Side-chain replacements in a nanobody against a MerR family regulator

The target was a MerR family transcriptional regulator, or possibly one domain of it. The site was a mostly helical surface, rich in charged and polar side chains, together with an adjoining loop.

Target sequence: MSKIVVTQATVIGKTRALSAEELAHACDAEVEWVARLVEVGIVPARGRQPAEWRFYSLDLRRAREARRLERDMGAGLDAAALILDLCQEVRQLKARLRALGEPPA

Starting nanobody (VHH): EVQLVESGGGLVQPGGSLRLSCAASGFTLRAGYSSWVRQAPGKGLEWIGRIYQGGFTIYNPSLKSLVTISRDNSKNTLYLQMNSLRAEDTATYYCATTVFLDEDEYEDYWGQGTTVTVSS

The two are predicted to dock like this:
Amino acid sequence: MSKIVVTQATVIGKTRALSAEELAHACDAEVEWVARLVEVGIVPARGRQPAEWRFYSLDLRRAREARRLERDMGAGLDAAALILDLCQEVRQLKARLRALGEPPA
Amino acid sequence: EVQLVESGGGLVQPGGSLRLSCAASGFTLRAGYSSWVRQAPGKGLEWIGRIYQGGFTIYNPSLKSLVTISRDNSKNTLYLQMNSLRAEDTATYYCATTVFLDEDEYEDYWGQGTTVTVSS
């Protein structure tokens, strides 16, 4: 993915957020599934109660990846959380290597 | 503004225990991953361990039995529990956080450190 995603978030507004229902709809899932994402740590809850939760563009990307892992690989959400965390670290390490002039692996 | 503030350092006797805190403001710790790192006087940086967004932790193998990293999301605070302290654990301890802006973009933040001295 490119830096356009950051520009995309700026274009739609920095404070624009999805509700739990909107996030669930974007992932072809139910609100109860979003609550499980919060429980396992795939996305953070910003708000005191589920009706007040707000999710941003990075949360949407992680949620969609979690849905894909569930559907394509049969991963439970606990395993998906770890996979997403490790993939994020790999991406970040590759970005650091590019900044140092190293080719990506 | 993003800030990480370590606290809980001080003088402790050999064999003792200490819990360090790292209070974060300006971002939520759960939106990135965090590490503890230390630097003994006259030495380089030594990585202690890391906690990921989902709460999974990994540790420097040489320190694994002596340390525990945890996070209290309601207080937006990272902790380092250290046990069975020895003189070689004398160091300045830092918390560090990587916050993700995008898939390929990140920012690193460091605290100013808290000093632990293990001495009789």

Nothing was measured in a lab, so every structure and every effect here was a computed prediction. Positions are counted straight along each chain, without antibody numbering. Replacements were always in the nanobody, and the residues they touched were the target's. Each mutant was compared with the parent, meaning the best design up to that point.

1. R to S at position 30 changed a CDR1 residue that hydrogen bonded to the backbone of target V38. The mutant ranked higher and became the parent. The nanobody shifted, and S30 only grazed P44. Shedding the long arginine may have allowed a fit worth more than the lost bond.

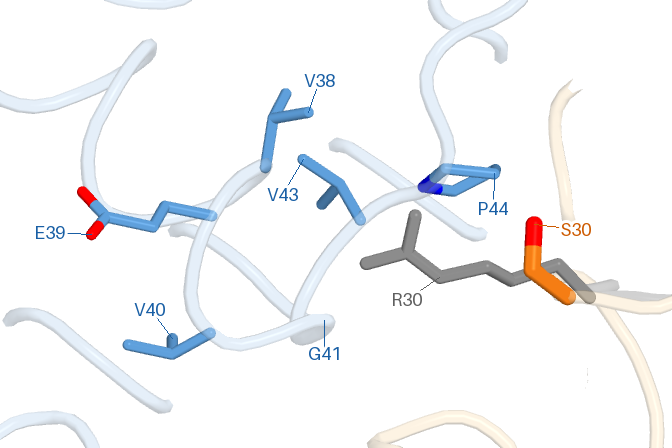
R to S at position 30 near target V38 to G41, V43 and P44, with the old side chain gray, the new one orange and target residues blue. Dashes in these pictures mark polar contacts in a single prediction; the text goes by what most predictions agree on, which may be fewer bonds.

2. E to K at position 103 reversed the charge of a CDR3 residue resting against target R61. Predicted affinity was essentially unchanged, and the parent was kept. The binding position moved and K103 found no stable partner, suggesting that the glutamate's contact had been dispensable.

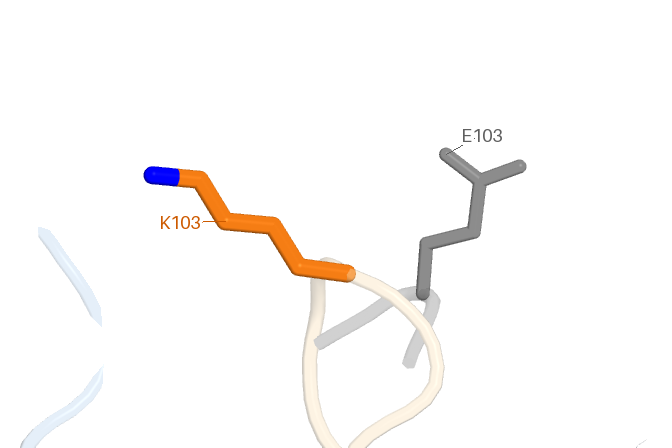
E to K at position 103, with the parent overlaid on the new pose and no target residue near enough to draw.

3. Q to R at position 53, in CDR2, replaced a glutamine lying against target R62. The predicted effect was negative. R53 made a salt bridge and a backbone hydrogen bond with D85 and also bonded to Q88, but it remained beside R62. Repulsion between the two arginines probably outweighed the additions.

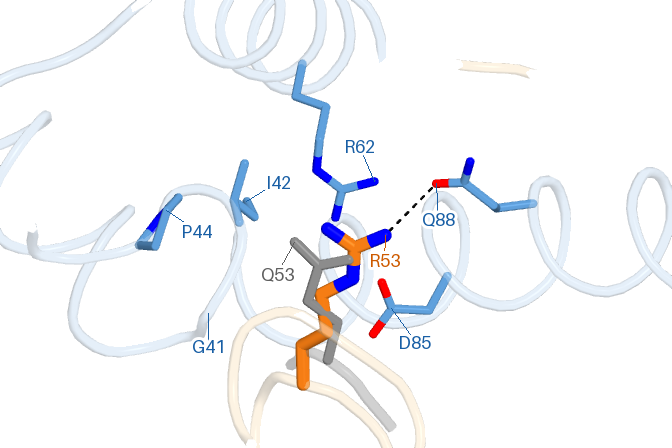
Q to R at position 53, with target R62, D85 and Q88.

4. Y to D at position 52 came with D to S at position 104. Y52 had packed against target D85 and E89 and hydrogen bonded to E89, while D104 had a salt bridge to R98. The pair gave a large predicted loss, with no reliably placed complex. An aspartate facing two acidic residues was a plausible cause, though the replacements were not tested separately.

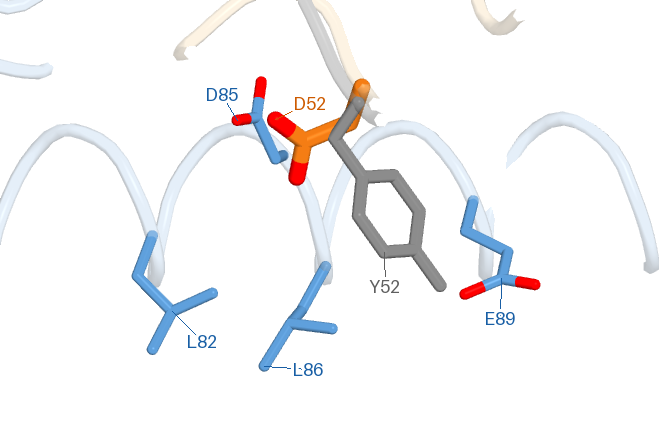
Y to D at position 52, overlaid on the parent's pose, with target L82, D85, L86 and E89.

5. R to N at position 50 was paired with G to Q at position 54. In the parent, R50 formed a salt bridge with target E89, and the G54 backbone bonded to D85. This mutant ranked far lower and could not be positioned with confidence. Lost charge pairing, crowding at position 54, or both could have been responsible.

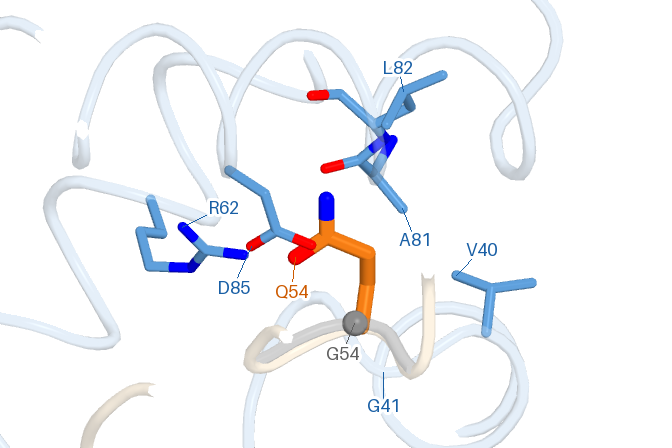
G to Q at position 54, overlaid on the parent's pose, near target G41, A81, L82 and D85.

6. S to R at position 30 and E to D at position 103 altered residues that brushed target P44 and leaned on R61, respectively. Predicted affinity decreased. In a shifted complex, R30 regained its bond to the V38 backbone and packed against P44, while D103 lay against R91. The result fitted the earlier preference for serine, although the shorter acid may also have mattered.

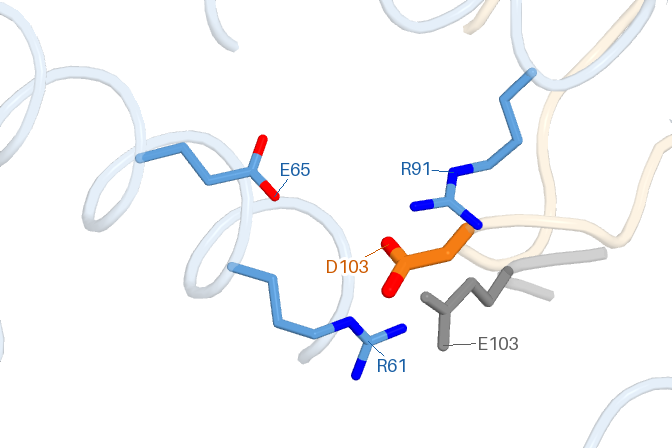
E to D at position 103, with target R61, E65 and R91.

7. G to N at position 54 accompanied D to Y at position 102. G54 had its backbone bond to target D85, and D102, in CDR3, lightly touched L58. The predicted effect was strongly negative, and no dependable binding arrangement emerged. Either larger side chain might have been hard to accommodate.

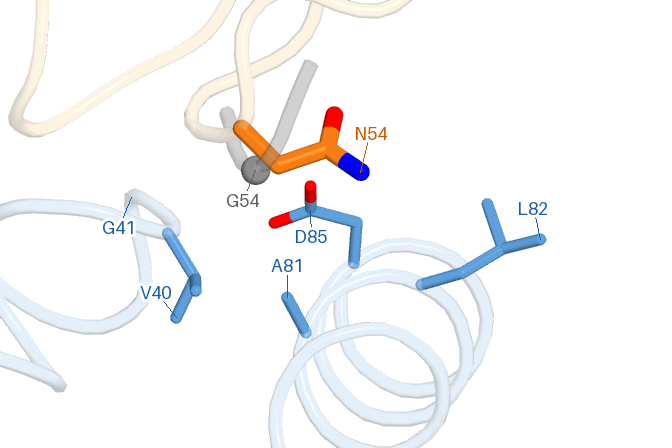
G to N at position 54, with target V40, G41, A81, L82 and D85.

8. Y to W at position 33 was combined with G to A at position 54. Y33, in CDR1, had packed against target Q88 and E89 and bonded to the backbone of D85 and E89, while G54 bonded to D85. A predicted gain made this the new parent. After a shift, W33 lay across Q88, E89 and Q92, and A54 kept the backbone bond while adding contact with G41 and A81. The broader ring and the extra methyl may both have improved packing, but neither could be credited alone.

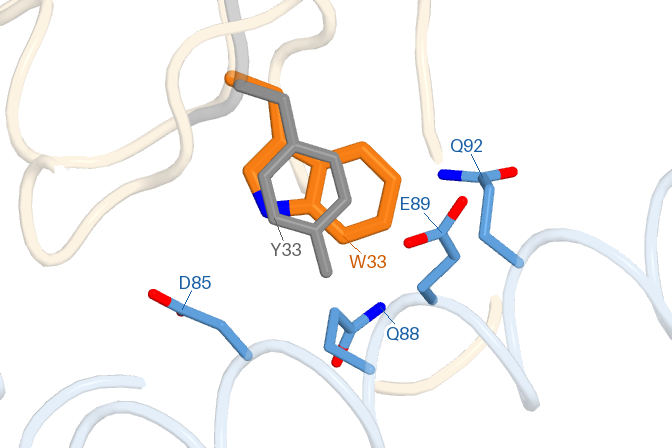
Y to W at position 33, with target D85, Q88, E89 and Q92.

9. Q to K at position 53 changed the glutamine that still rested on target R62. Predicted affinity decreased sharply. K53 contacted D85, including through a backbone bond, and hydrogen bonded to Q88. As with arginine, placing a positive charge close to R62 was the likely cost.

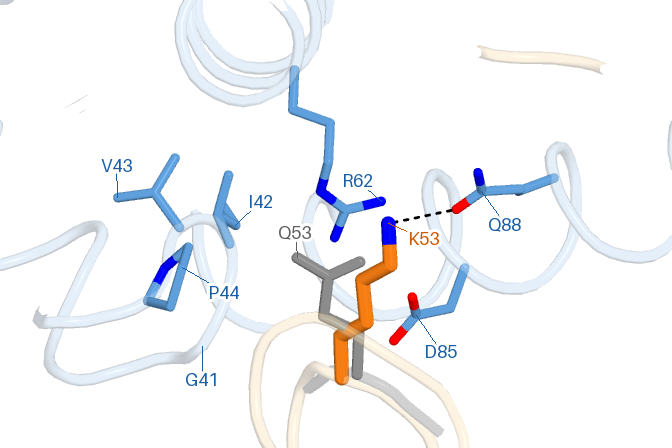
Q to K at position 53, near target P44, R62, D85 and Q88.

10. A to L at position 31 enlarged a CDR1 residue that sat against target P44. The mutant ranked far lower. L31 kept P44 and reached R46, while elsewhere nanobody T98 bonded to R96 and Y106 met A95. These added contacts did not explain the loss.

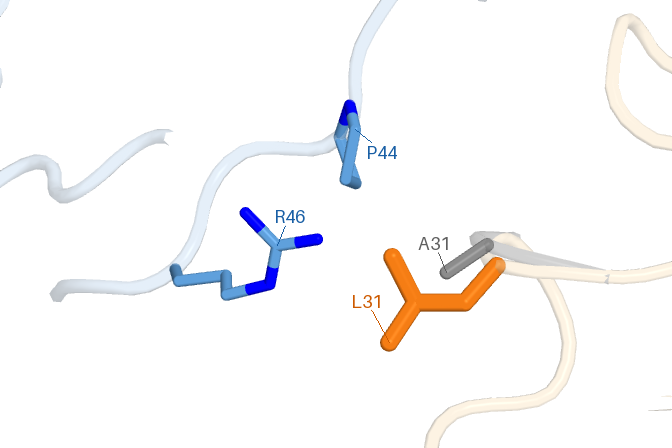
A to L at position 31, with target P44 and R46.

11. Q to R at position 53 was tried again, now alongside W33 and A54, with the glutamine packed against target R62. The result was a predicted loss. R53 sat next to R62 and made a backbone bond to D85. Nanobody W33 gained a bond to D85, but A54 lost contact with G41. Charge repulsion again seemed the simplest reading.

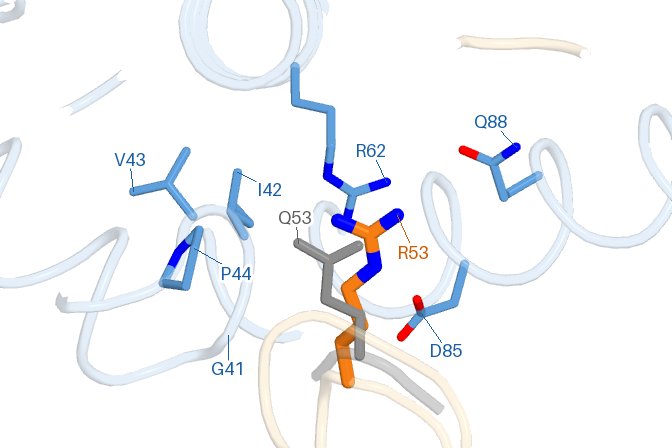
Q to R at position 53, with target G41 to P44, R62, D85 and Q88.

12. D to Y at position 104 replaced a CDR3 residue with only glancing contacts to target R91, A95 and R98. The predicted effect was about neutral, so the parent stayed. Y104 packed against R91, which apparently added little.

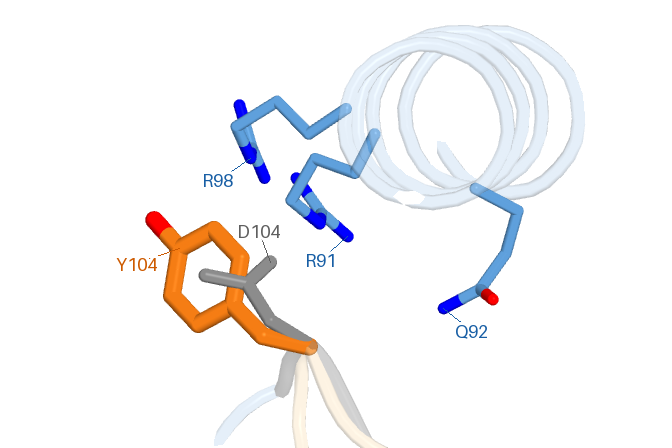
D to Y at position 104, with target R91, Q92 and R98.

13. Y to R at position 106 exchanged a CDR3 ring that lay against target R96. Predicted affinity increased, and R106 was carried forward. The nanobody moved so that R106 just grazed Q92, its E103 gained a backbone bond to Q92, and its D108 lost a salt bridge to R96. The benefit probably came from the loop settling differently, since the arginine itself touched so little.

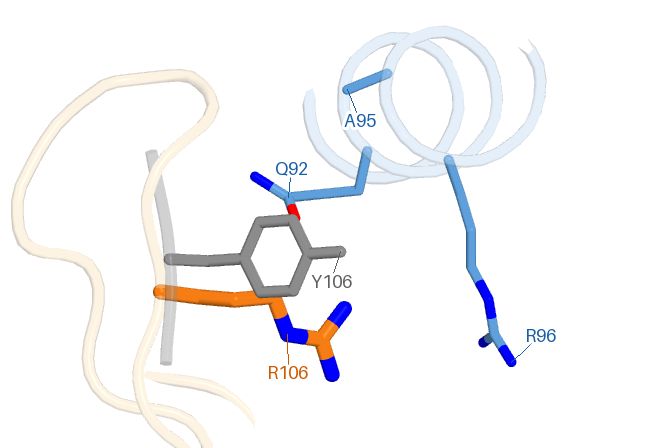
Y to R at position 106, with target Q92, A95 and R96.

14. Y to R at position 52 replaced the tyrosine that covered target D85 and E89 and hydrogen bonded to E89. A large predicted loss followed, leaving no trustworthy placement. Although arginine complemented the charge of those acids, it presumably could not supply the ring's shape and hydroxyl.

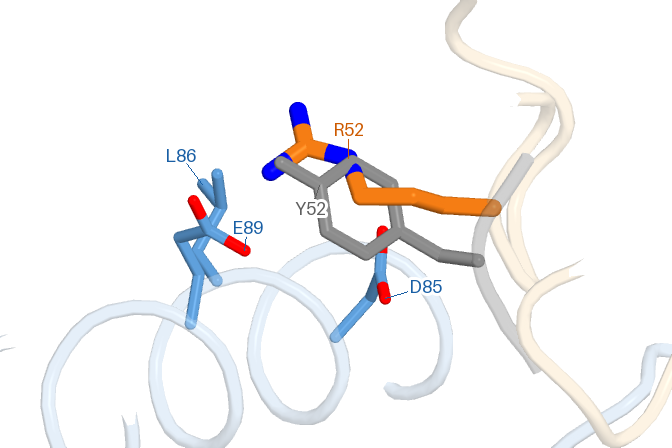
Y to R at position 52, with target D85, L86 and E89.

15. A to N at position 54 changed the residue tucked against target G41 and A81, with its backbone bonded to D85. This mutant ranked far lower, and its position on the target was uncertain. Here asparagine was tested alone, supporting the idea that the space suited only a very small side chain.

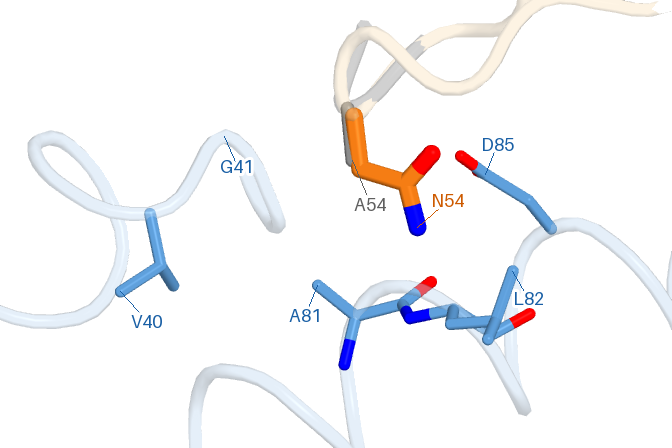
A to N at position 54, overlaid on the parent's pose, with target V40, G41, A81, L82 and D85.

16. S to R at position 30 was joined by D to E at position 104. S30 had skimmed target P44, and D104 had skimmed Q92 and A95. Together they had a negative predicted effect. In the shifted complex, R30 loosely touched V38 through G41 and E104 formed a salt bridge with R98. Nanobody Q53 and E103 gained backbone bonds to D85 and Q88, respectively, and F56 met L86, but Q53 left R62 and A54 left G41. Disturbed CDR2 packing may have been the cost, with neither replacement isolated.

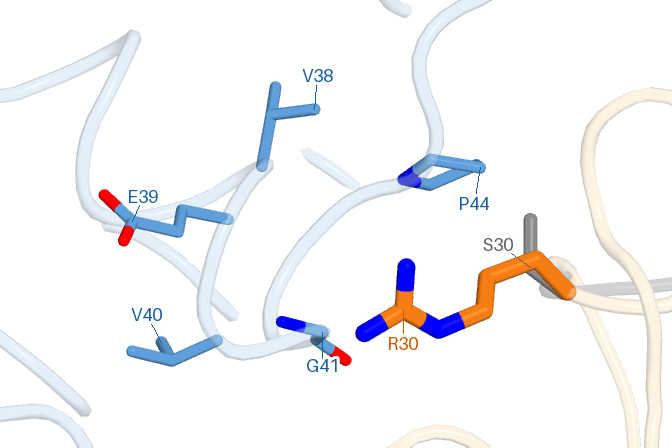
S to R at position 30, with target V38, E39, V40, G41 and P44.

The best design was mutant 13, carrying S30, W33, A54 and R106. It ranked far higher than the start, and its interface was predicted with moderate confidence.

Final sequence: EVQLVESGGGLVQPGGSLRLSCAASGFTLSAGWSSWVRQAPGKGLEWIGRIYQAGFTIYNPSLKSLVTISRDNSKNTLYLQMNSLRAEDTATYYCATTVFLDEDEREDYWGQGTTVTVSS

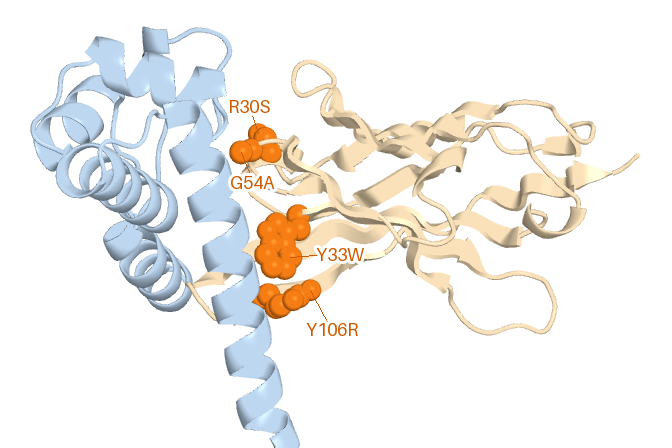
The whole final complex, with the target pale blue, the nanobody pale orange and side chains that differ from the start as orange spheres.

Overall, the predictions favored a binder built around the target helix bearing D85, Q88, E89 and Q92. On the nanobody, that meant tyrosine at 52 over the two acids, a positive R50 paired with E89, and aromatic rings at 33 and 100 against Q88 and Q92. F56 covered target L82 and D102 paired with R61, although of all these residues only Y52 was tested alone. Small side chains were preferred facing the target's loop: serine at 30 and alanine at 31 and 54, with A54 having arrived together with W33. Neutral glutamine suited position 53, arginine ranked above tyrosine at 106, and positions 103 and 104 tolerated the single replacements tried.

The predictions argued against a charged residue at 52, a positive charge at 53 beside target R62, and bulk at 30, 31 or 54, even where the larger residue made additional contacts.